# A minibinder for Paenibacillus DNA-deoxyinosine glycosylase

The target is DNA-deoxyinosine glycosylase from Paenibacillus.

Target sequence: MRVQSFKPVIHETCRILILGSMPGVKSLQEHQYYAHPRNHFWPILYGLFDKTPVSDYEQRLQFAQSKGFGLWDVLGECEREGSLDTNIQHAVPNDFAGLQVTYPQIHHFFFNGAKAYELFMRHCASQVSLEHVTLHKLPSTSPANTASLASKLEQWRTELQSVSMHSHFDME

Starting binder: MSKMEKLFFIEEKLIDLIEFLKEKKETASGEDREEVEKLLDFVAEKYEFFHDNMGNEEVVKAFLKLFQ

A model of the two together, with the target as the first chain:
């Protein structure tokens, strides 16, 4: 059975791309980025602006876009046969070279968790011009990351504020 | 239950166990706290394995057998 990640949520005004590895079960079921109620992504994203998430998903996407955030995942498709060790051989990464052509104004990739970063470096980094993109690692918002919401939010704030000092990205 | 509903049920059970162990860690002390921490780390690792392998047909098949 194939698992497909979602289309990117990117607008020409986006300056920062947030990247997960691939959607979890609740996200696939709902067809929404970071849909599980215990995933800290939406609380953190809104918390960067001293707000709480609204319940409507389309409004949450509009909020992210209005703040300059694009959303995507590293893997576009995953199909596996045999043991777990062979899973990566059949993983189809998303086309980041094509992304850079379409959205050359995105100079910052923020990886939601170490797994997303590792997958990107393994499968995608050779197709990307890294002279024009800075890669950043963020603590995962997954329920498996047992740190407090407040702790994760402060780490996200610190990383994202460093970008705001170098670009027109507005945290207001 | 559909295939996705079964997988969601498993995801919920793993996350519920993580949250339970987080609560137990906060009230435990000494060796009990250390054992709870080890168990929490183990369960969190298995949840990540589950999450990362939703595209692996053999892994999914194994999980779905829990509903037979």
């Amino acid at each position: 059975m194939r698992v497909q990640s979602f289309k990117p949520v990117i607008h020409e005004t986006c300056r920062i791309l947030i990247l997960g590895s691939m959607p979890g079960v609740k996200s696939l079921q709902e067809h929404q980025y970071y849909a599980h109620p215990r995933n800290h992504f939406w609380p953190i994203l809104y918390g960067l602006f001293d707000k709480t998430p609204v319940s409507d998903y389309e409004q949450r996407l509009q909020f992210a876009q209005s703040k300059g955030f694009g959303l995507w995942d590293v893997l576009g498709e995953c199909e596996r046969e045999g043991s777990l060790d062979t899973n990566i051989q059949h993983a189809v990464p998303n086309d980041f070279a094509g992304l850079q052509v379409t959205y050359p104004q995105i100079h910052h990739f923020f990886f939601n968790g170490a797994k997303a970063y590792e997958l990107f470096m393994r499968h995608c980094a050779s197709q990307v011009s890294l002279e024009h993109v800075t890669l950043h690692k963020l603590p995962s918002t997954s329920p498996a990351n047992t740190a407090s919401l407040a702790s994760k939010l402060e780490q996200w704030r610190t990383e994202l504020q460093s970008v705001s000092m170098h670009s027109h990205f507005d945290m207001e | 239950m559909s295939k996705m509903e079964k997988l969601f049920f498993i995801e919920e059970k793993l996350i519920d166990l993580i949250e339970f162990l987080k609560e137990k860690k906060e009230t435990a002390s000494g060796e009990d706290r250390e054992e709870v921490e080890k168990l929490l780390d183990f369960v969190a690792e298995k949840y990540e394995f589950f999450h990362d392998n939703m595209g692996n047909e053999e892994v999914v098949k194994a999980f779905l057998k829990l509903f037979q």

Every structure and binding effect described here comes from computational prediction, not from laboratory measurement.

## The binder's second helix and its neighbours

Problem: How do Y47H and F50Y together affect the starting binder's affinity?

Solution: Predicted affinity decreases, so the starting design remains the current lead. In its second helix, Tyr47 rests against target Pro143 and Ala144, and Phe50 against target Val25. More polar rings may suit these nonpolar partners poorly, but the variant cannot be placed reliably, and neither swap can be singled out.

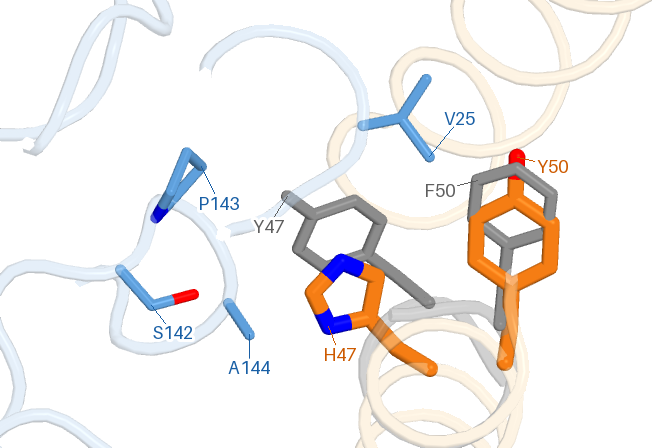
Y47H and F50Y near target Val25, Ser142, Pro143 and Ala144, with old side chains gray, new ones orange and target residues blue. The close-ups each come from a single predicted structure, whose polar contacts are dashed; the description keeps to bonds found in a majority of the models.

Problem: How should F50L alone compare with the current lead?

Solution: Binding is expected to be impaired, and the swap is dropped. Leucine is hydrophobic too, so the contact with target Val25 may need the size or shape of the phenyl ring. Without a dependable pose, that remains a guess.

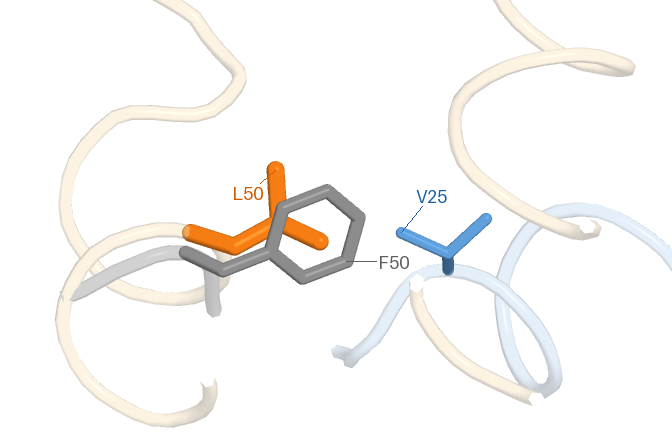
F50L beside target Val25.

Problem: Would you expect I15L with E48A to loosen the binder's hold?

Solution: No, the predicted hold is about the same, and the lead stands. In the first helix, Leu15 keeps isoleucine's contacts with target His36, Arg38 and Pro143, adding a backbone hydrogen bond to Arg38. In the second, Ala48 only grazes target Ala144, where glutamate sits snugly. Gains and losses may cancel.

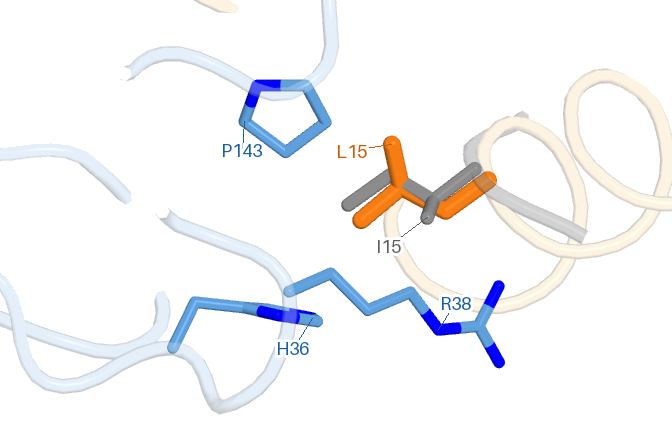
I15L among target His36, Arg38 and Pro143.

## Around the target's arginines

Problem: What is the net effect of E19D and G55T?

Solution: A large net gain in predicted binding makes this the current lead. On the first helix, Glu19 only leans on target Arg38, whereas the shorter Asp19 also forms a salt bridge with it. In the loop after the second helix, Thr55 trades glycine's backbone hydrogen bond to target Arg80 for one to target Met1, and nestles against target Met1, Val3 and Cys78. Both the charge pair and a side chain where glycine has none plausibly help, but this round cannot divide the credit.

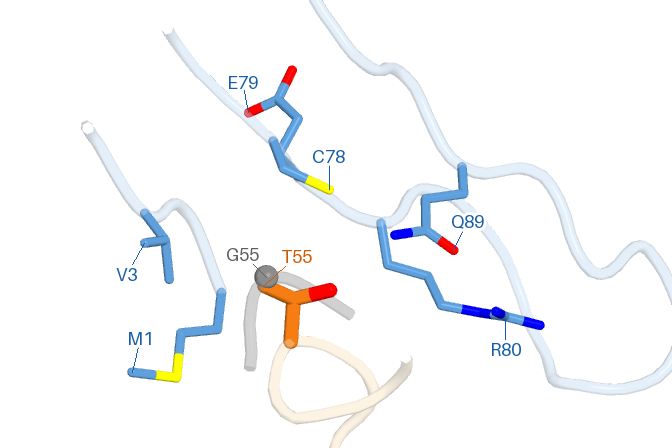
G55T with target Met1, Val3, Cys78, Glu79, Arg80 and Gln89.

Problem: What do I15V and N56D do to binding?

Solution: They enhance modelled binding, and both are carried forward. The smaller Val15 still meets target His36, Arg38 and Pro143. In the binder's loop, Asp56 keeps asparagine's contact with target Arg80, and its negative charge adds a salt bridge. That is an appealing explanation, although the swaps are not tested separately.

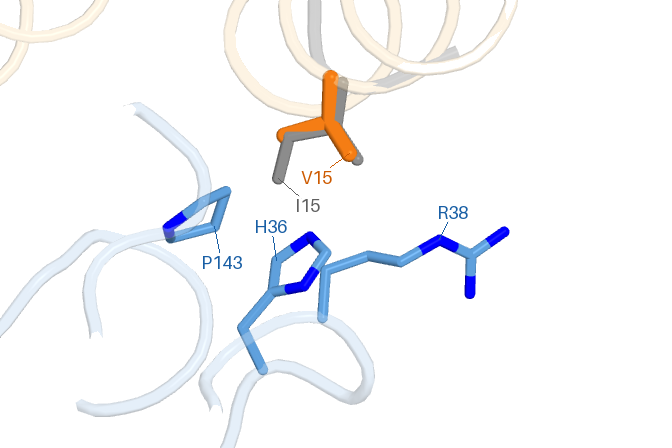
I15V facing target His36, Arg38 and Pro143.

Problem: What happens to binding with Y47F and N53E?

Solution: It is predicted to stay put, and neither swap is kept. Phe47 covers target Pro143 and Ala144 as tyrosine does, suggesting that the hydroxyl is dispensable. At the end of the second helix, Asn53 only brushes target Gln89, while Glu53 forms a salt bridge with target Arg80. A new charge pair, then, does not guarantee progress.

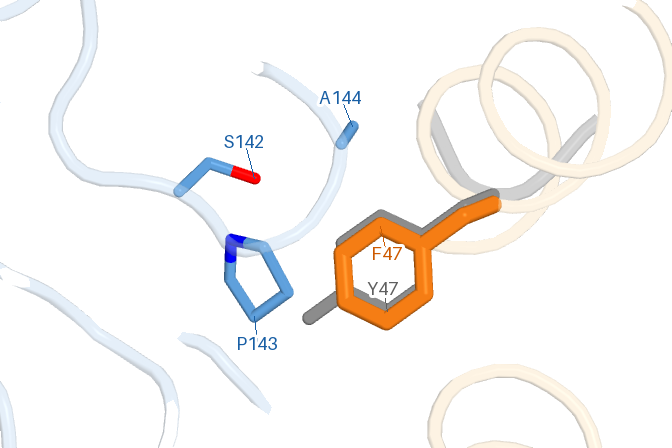
Y47F beside target Ser142, Pro143 and Ala144.

## The helical face, from target Val25 to Thr146

Problem: What effect do F8V and I18F have on affinity?

Solution: Computed affinity decreases, and the pair is set aside. Both sit in the first helix. Val8 keeps phenylalanine's contact with target Gln29 and adds target Val25, while Phe18 presses on target Pro143, Ala144 and Thr146, which isoleucine scarcely reaches. Meanwhile binder Met4 loses target Leu28, and binder Leu40 loses target Thr146. The new packing may come at the expense of the old.

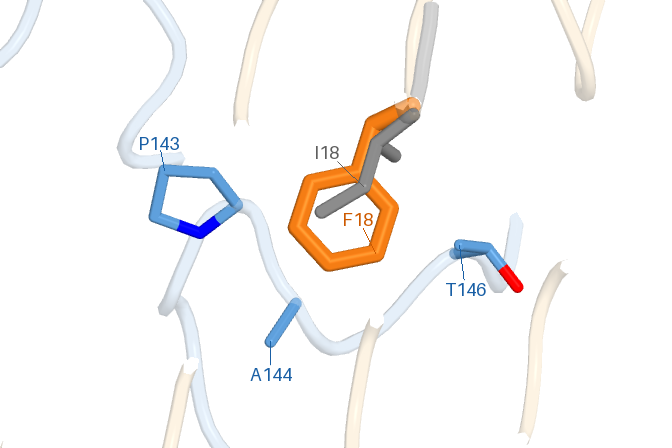
I18F near target Pro143, Ala144 and Thr146.

Problem: How is L40M expected to fare against the current lead?

Solution: Predicted binding is impaired, so Leu40 stays. Either side chain reaches target Thr146 from the second helix, though binder Met4 again loses target Leu28. Methionine's flexibility may carry a cost, but the contacts offer no clear explanation.

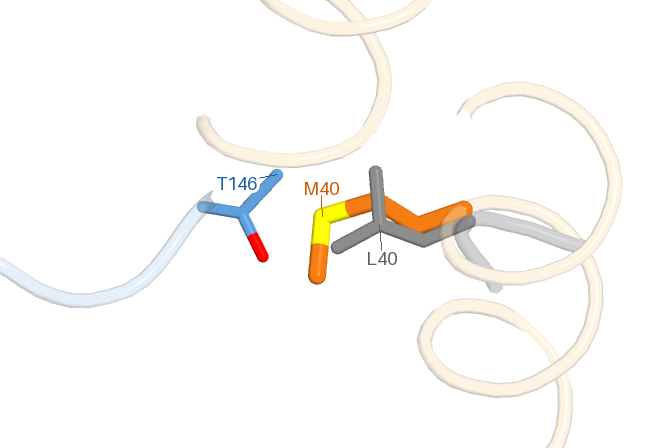
L40M next to target Thr146.

Problem: Would you expect E11P to loosen the hold?

Solution: Yes, the modelled hold loosens greatly, and the swap is rejected. Binder Glu11 lies against target Val25 and His36 and hydrogen-bonds to the backbone of target Lys26. Proline's side chain cannot make that bond and probably distorts the first helix as well. No trustworthy pose emerges.

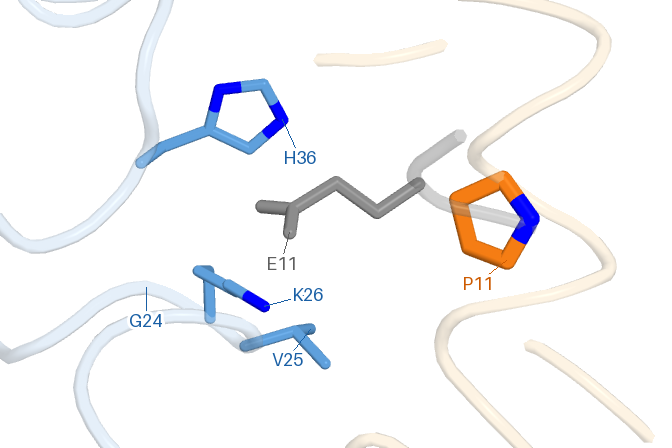
E11P laid onto the earlier design's pose, with target Gly24, Val25, Lys26 and His36.

Problem: What is the net result of giving the current lead L40T and Y47I?

Solution: A large net loss in binding is predicted, and the lead is unchanged. Thr40 still meets target Thr146, but Ile47 keeps only target Ala144 and gives up Pro143. Binder His51 also loses its hydrogen bond and packing with target Met22. Aromatic rings stack well on proline, so the missing ring may matter, though Thr40 could share the blame.

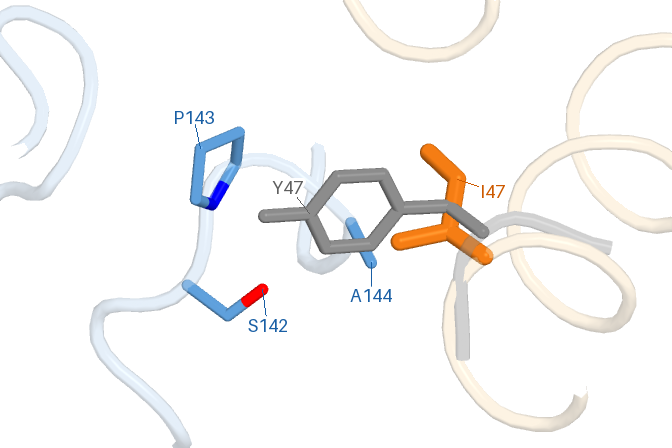
Y47I with target Ser142, Pro143 and Ala144.

Problem: What does pairing E11L with N53S do to binding?

Solution: It severely impairs predicted binding, and both swaps are discarded. The variant has no reliable placement. Since Asn53 hardly touches target Gln89, suspicion falls on position 11: leucine suits a helix but, like proline, cannot supply glutamate's hydrogen bond to target Lys26.

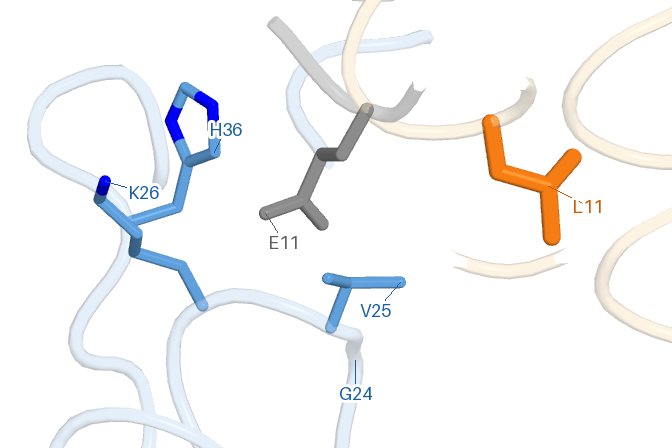
E11L with target Gly24, Val25, Lys26 and His36.

Problem: What happens to binding in the K22I variant?

Solution: It is expected to stay about level, so Lys22 remains. Isoleucine reaches target Thr146 from the first helix just as lysine does, which suggests that this contact depends more on hydrocarbon than on charge.

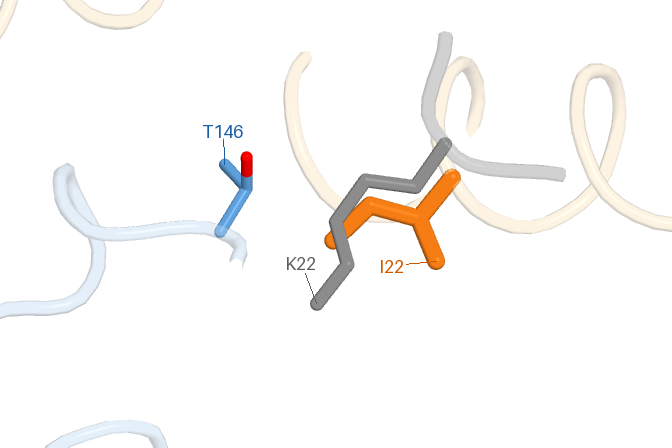
K22I beside target Thr146.

## The target's N-terminus and the Met22 to Gln29 stretch

Problem: How do L7V and H51I affect affinity?

Solution: Predicted affinity falls sharply, and neither swap survives. On the first helix, Leu7 spans target Met1 and Val25, while Val7 reaches only Val25. On the second, His51 sits against target Met22 and hydrogen-bonds to its backbone, while Ile51 merely skims target Val25. Losing that polar anchor is a plausible cause, but the shorter residue at position 7 may contribute.

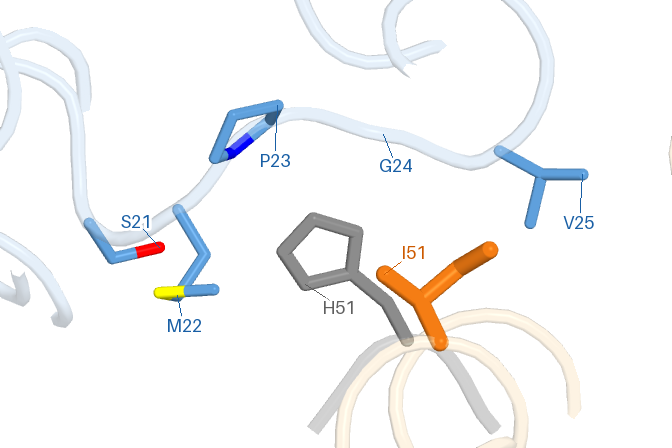
H51I along target Ser21, Met22, Pro23, Gly24 and Val25.

Problem: Where should K3Q with K22T stand relative to the current lead?

Solution: Binding is computed to be weaker, and the lead holds. Near the start of the first helix, Gln3 retains lysine's contact with target Met1. Thr22, however, has no lasting contact, and binder Met54 loses target Val3. Perhaps threonine is too small to reach target Thr146 as lysine and isoleucine do, although its effect is not isolated.

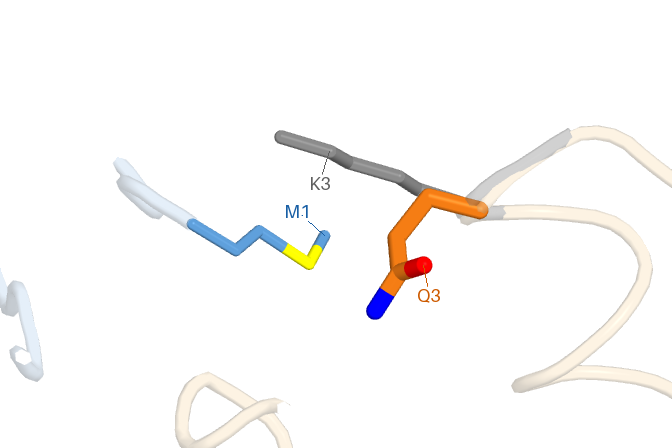
K3Q next to target Met1.

Problem: Would V15L with M54H loosen the binder's grip?

Solution: Yes, the predicted grip loosens greatly, and the pair is dropped. Leu15 keeps valine's partners and adds a backbone hydrogen bond to target Arg38. In the loop, His54 gives up methionine's packing with target Val3 and only grazes target Arg80 and Thr86. The binder shifts, and its His51 loses the hydrogen bond to target Met22. New salt bridges from binder Glu12 and Asp16 to target Arg38 do not compensate. Because Leu15 is tolerated in an earlier pairing, the more polar His54 is the likelier culprit.

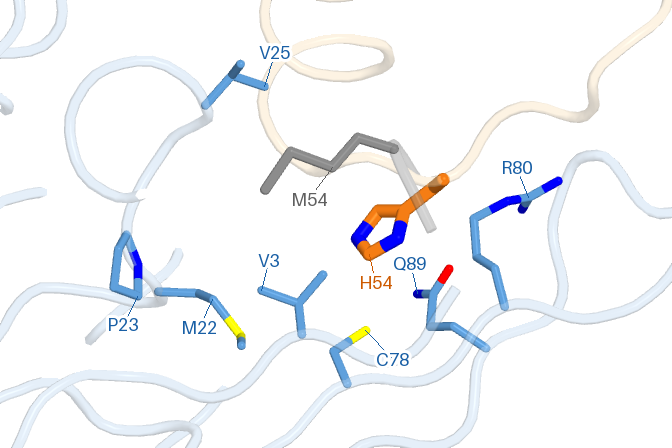
M54H with target Val3, Met22, Pro23, Val25, Cys78, Arg80 and Gln89.

Problem: What is the net effect of F8V on its own?

Solution: A net gain in binding is predicted, and this becomes the current lead. Phe8 lies against the polar target Gln29, whereas Val8 meets target Val25, plausibly a better hydrophobic match. The earlier round with F8V and I18F starts from the same lead, so its loss points to Phe18. Binder Met4 lets go of target Leu28 here too, so that lost contact is a poor explanation for earlier setbacks.

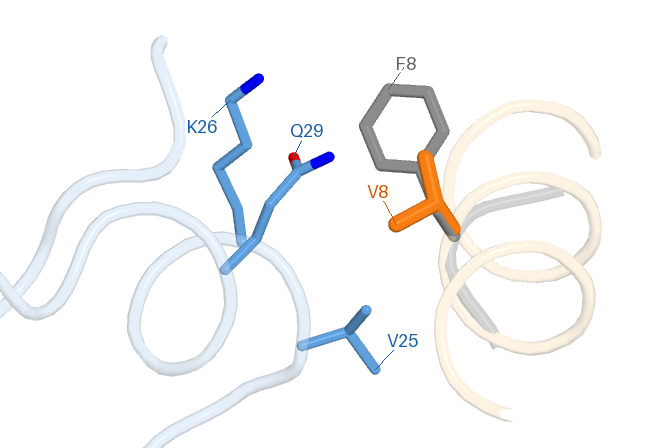
F8V near target Val25, Lys26 and Gln29.

Problem: What does K3F do to binding?

Solution: It leaves modelled binding about unchanged and is not adopted. Phe3 settles against target Met1, which Lys3 hardly reaches in this lead. Binder Glu57 also gains contact with that methionine while binder Leu7 loses it, so the packing may simply be redistributed.

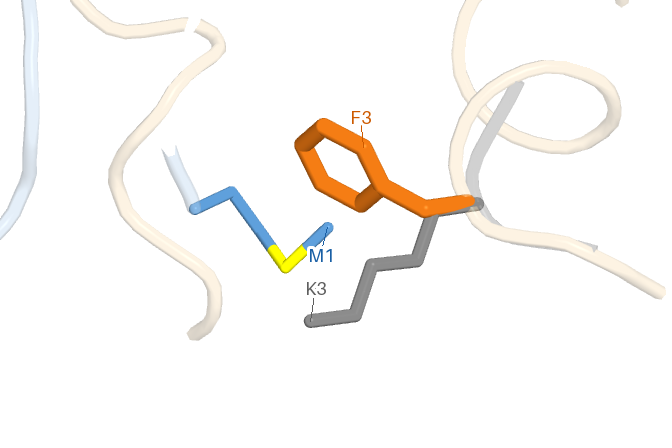
K3F beside target Met1.

## The whole interface

The best design carries F8V, I15V, E19D, G55T and N56D. It is predicted to bind far better than the starting binder, and its interface is modelled with confidence.

Final binder: MSKMEKLVFIEEKLVDLIDFLKEKKETASGEDREEVEKLLDFVAEKYEFFHDNMTDEEVVKAFLKLFQ

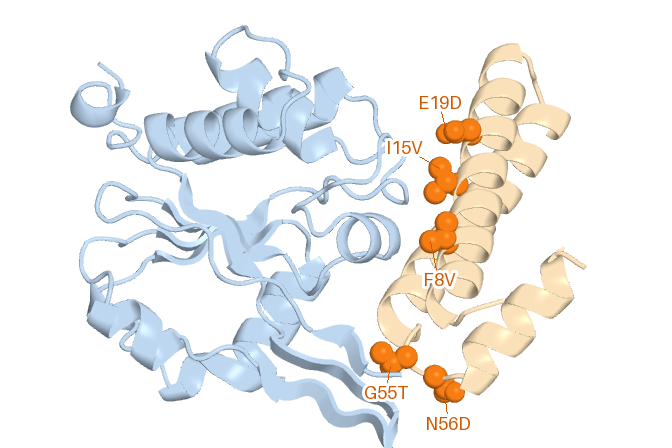
The final complex, with the target pale blue, the binder pale orange and side chains that differ from the start as orange spheres.

So what does this target want? The predictions favor hydrophobic cover for target Val25, supplied by binder Leu7, Val8 and Phe50. Beside that patch they favor side chains that hydrogen-bond to the target's backbone: binder Glu11 to target Lys26, and binder His51 to target Met22.

They also favor binder aspartates at 19 and 56, facing target Arg38 and Arg80, along with a compact Val15 and a Thr55 tucked against the target's N-terminus, though these swaps arrive in pairs and share their credit. The target's loop from Pro143 to Thr146 appears best served by an aromatic ring at binder position 47, leucine at 40, and lysine or isoleucine at 22.

The predictions argue against proline at binder position 11, phenylalanine at 18, methionine at 40 and leucine at 50. On the less direct evidence of paired swaps, they also discourage nonpolar replacements for Glu11 or His51, isoleucine or histidine at 47, and histidine in place of Met54. Extra contacts seem to offer little when they displace the ones that already carry the interface.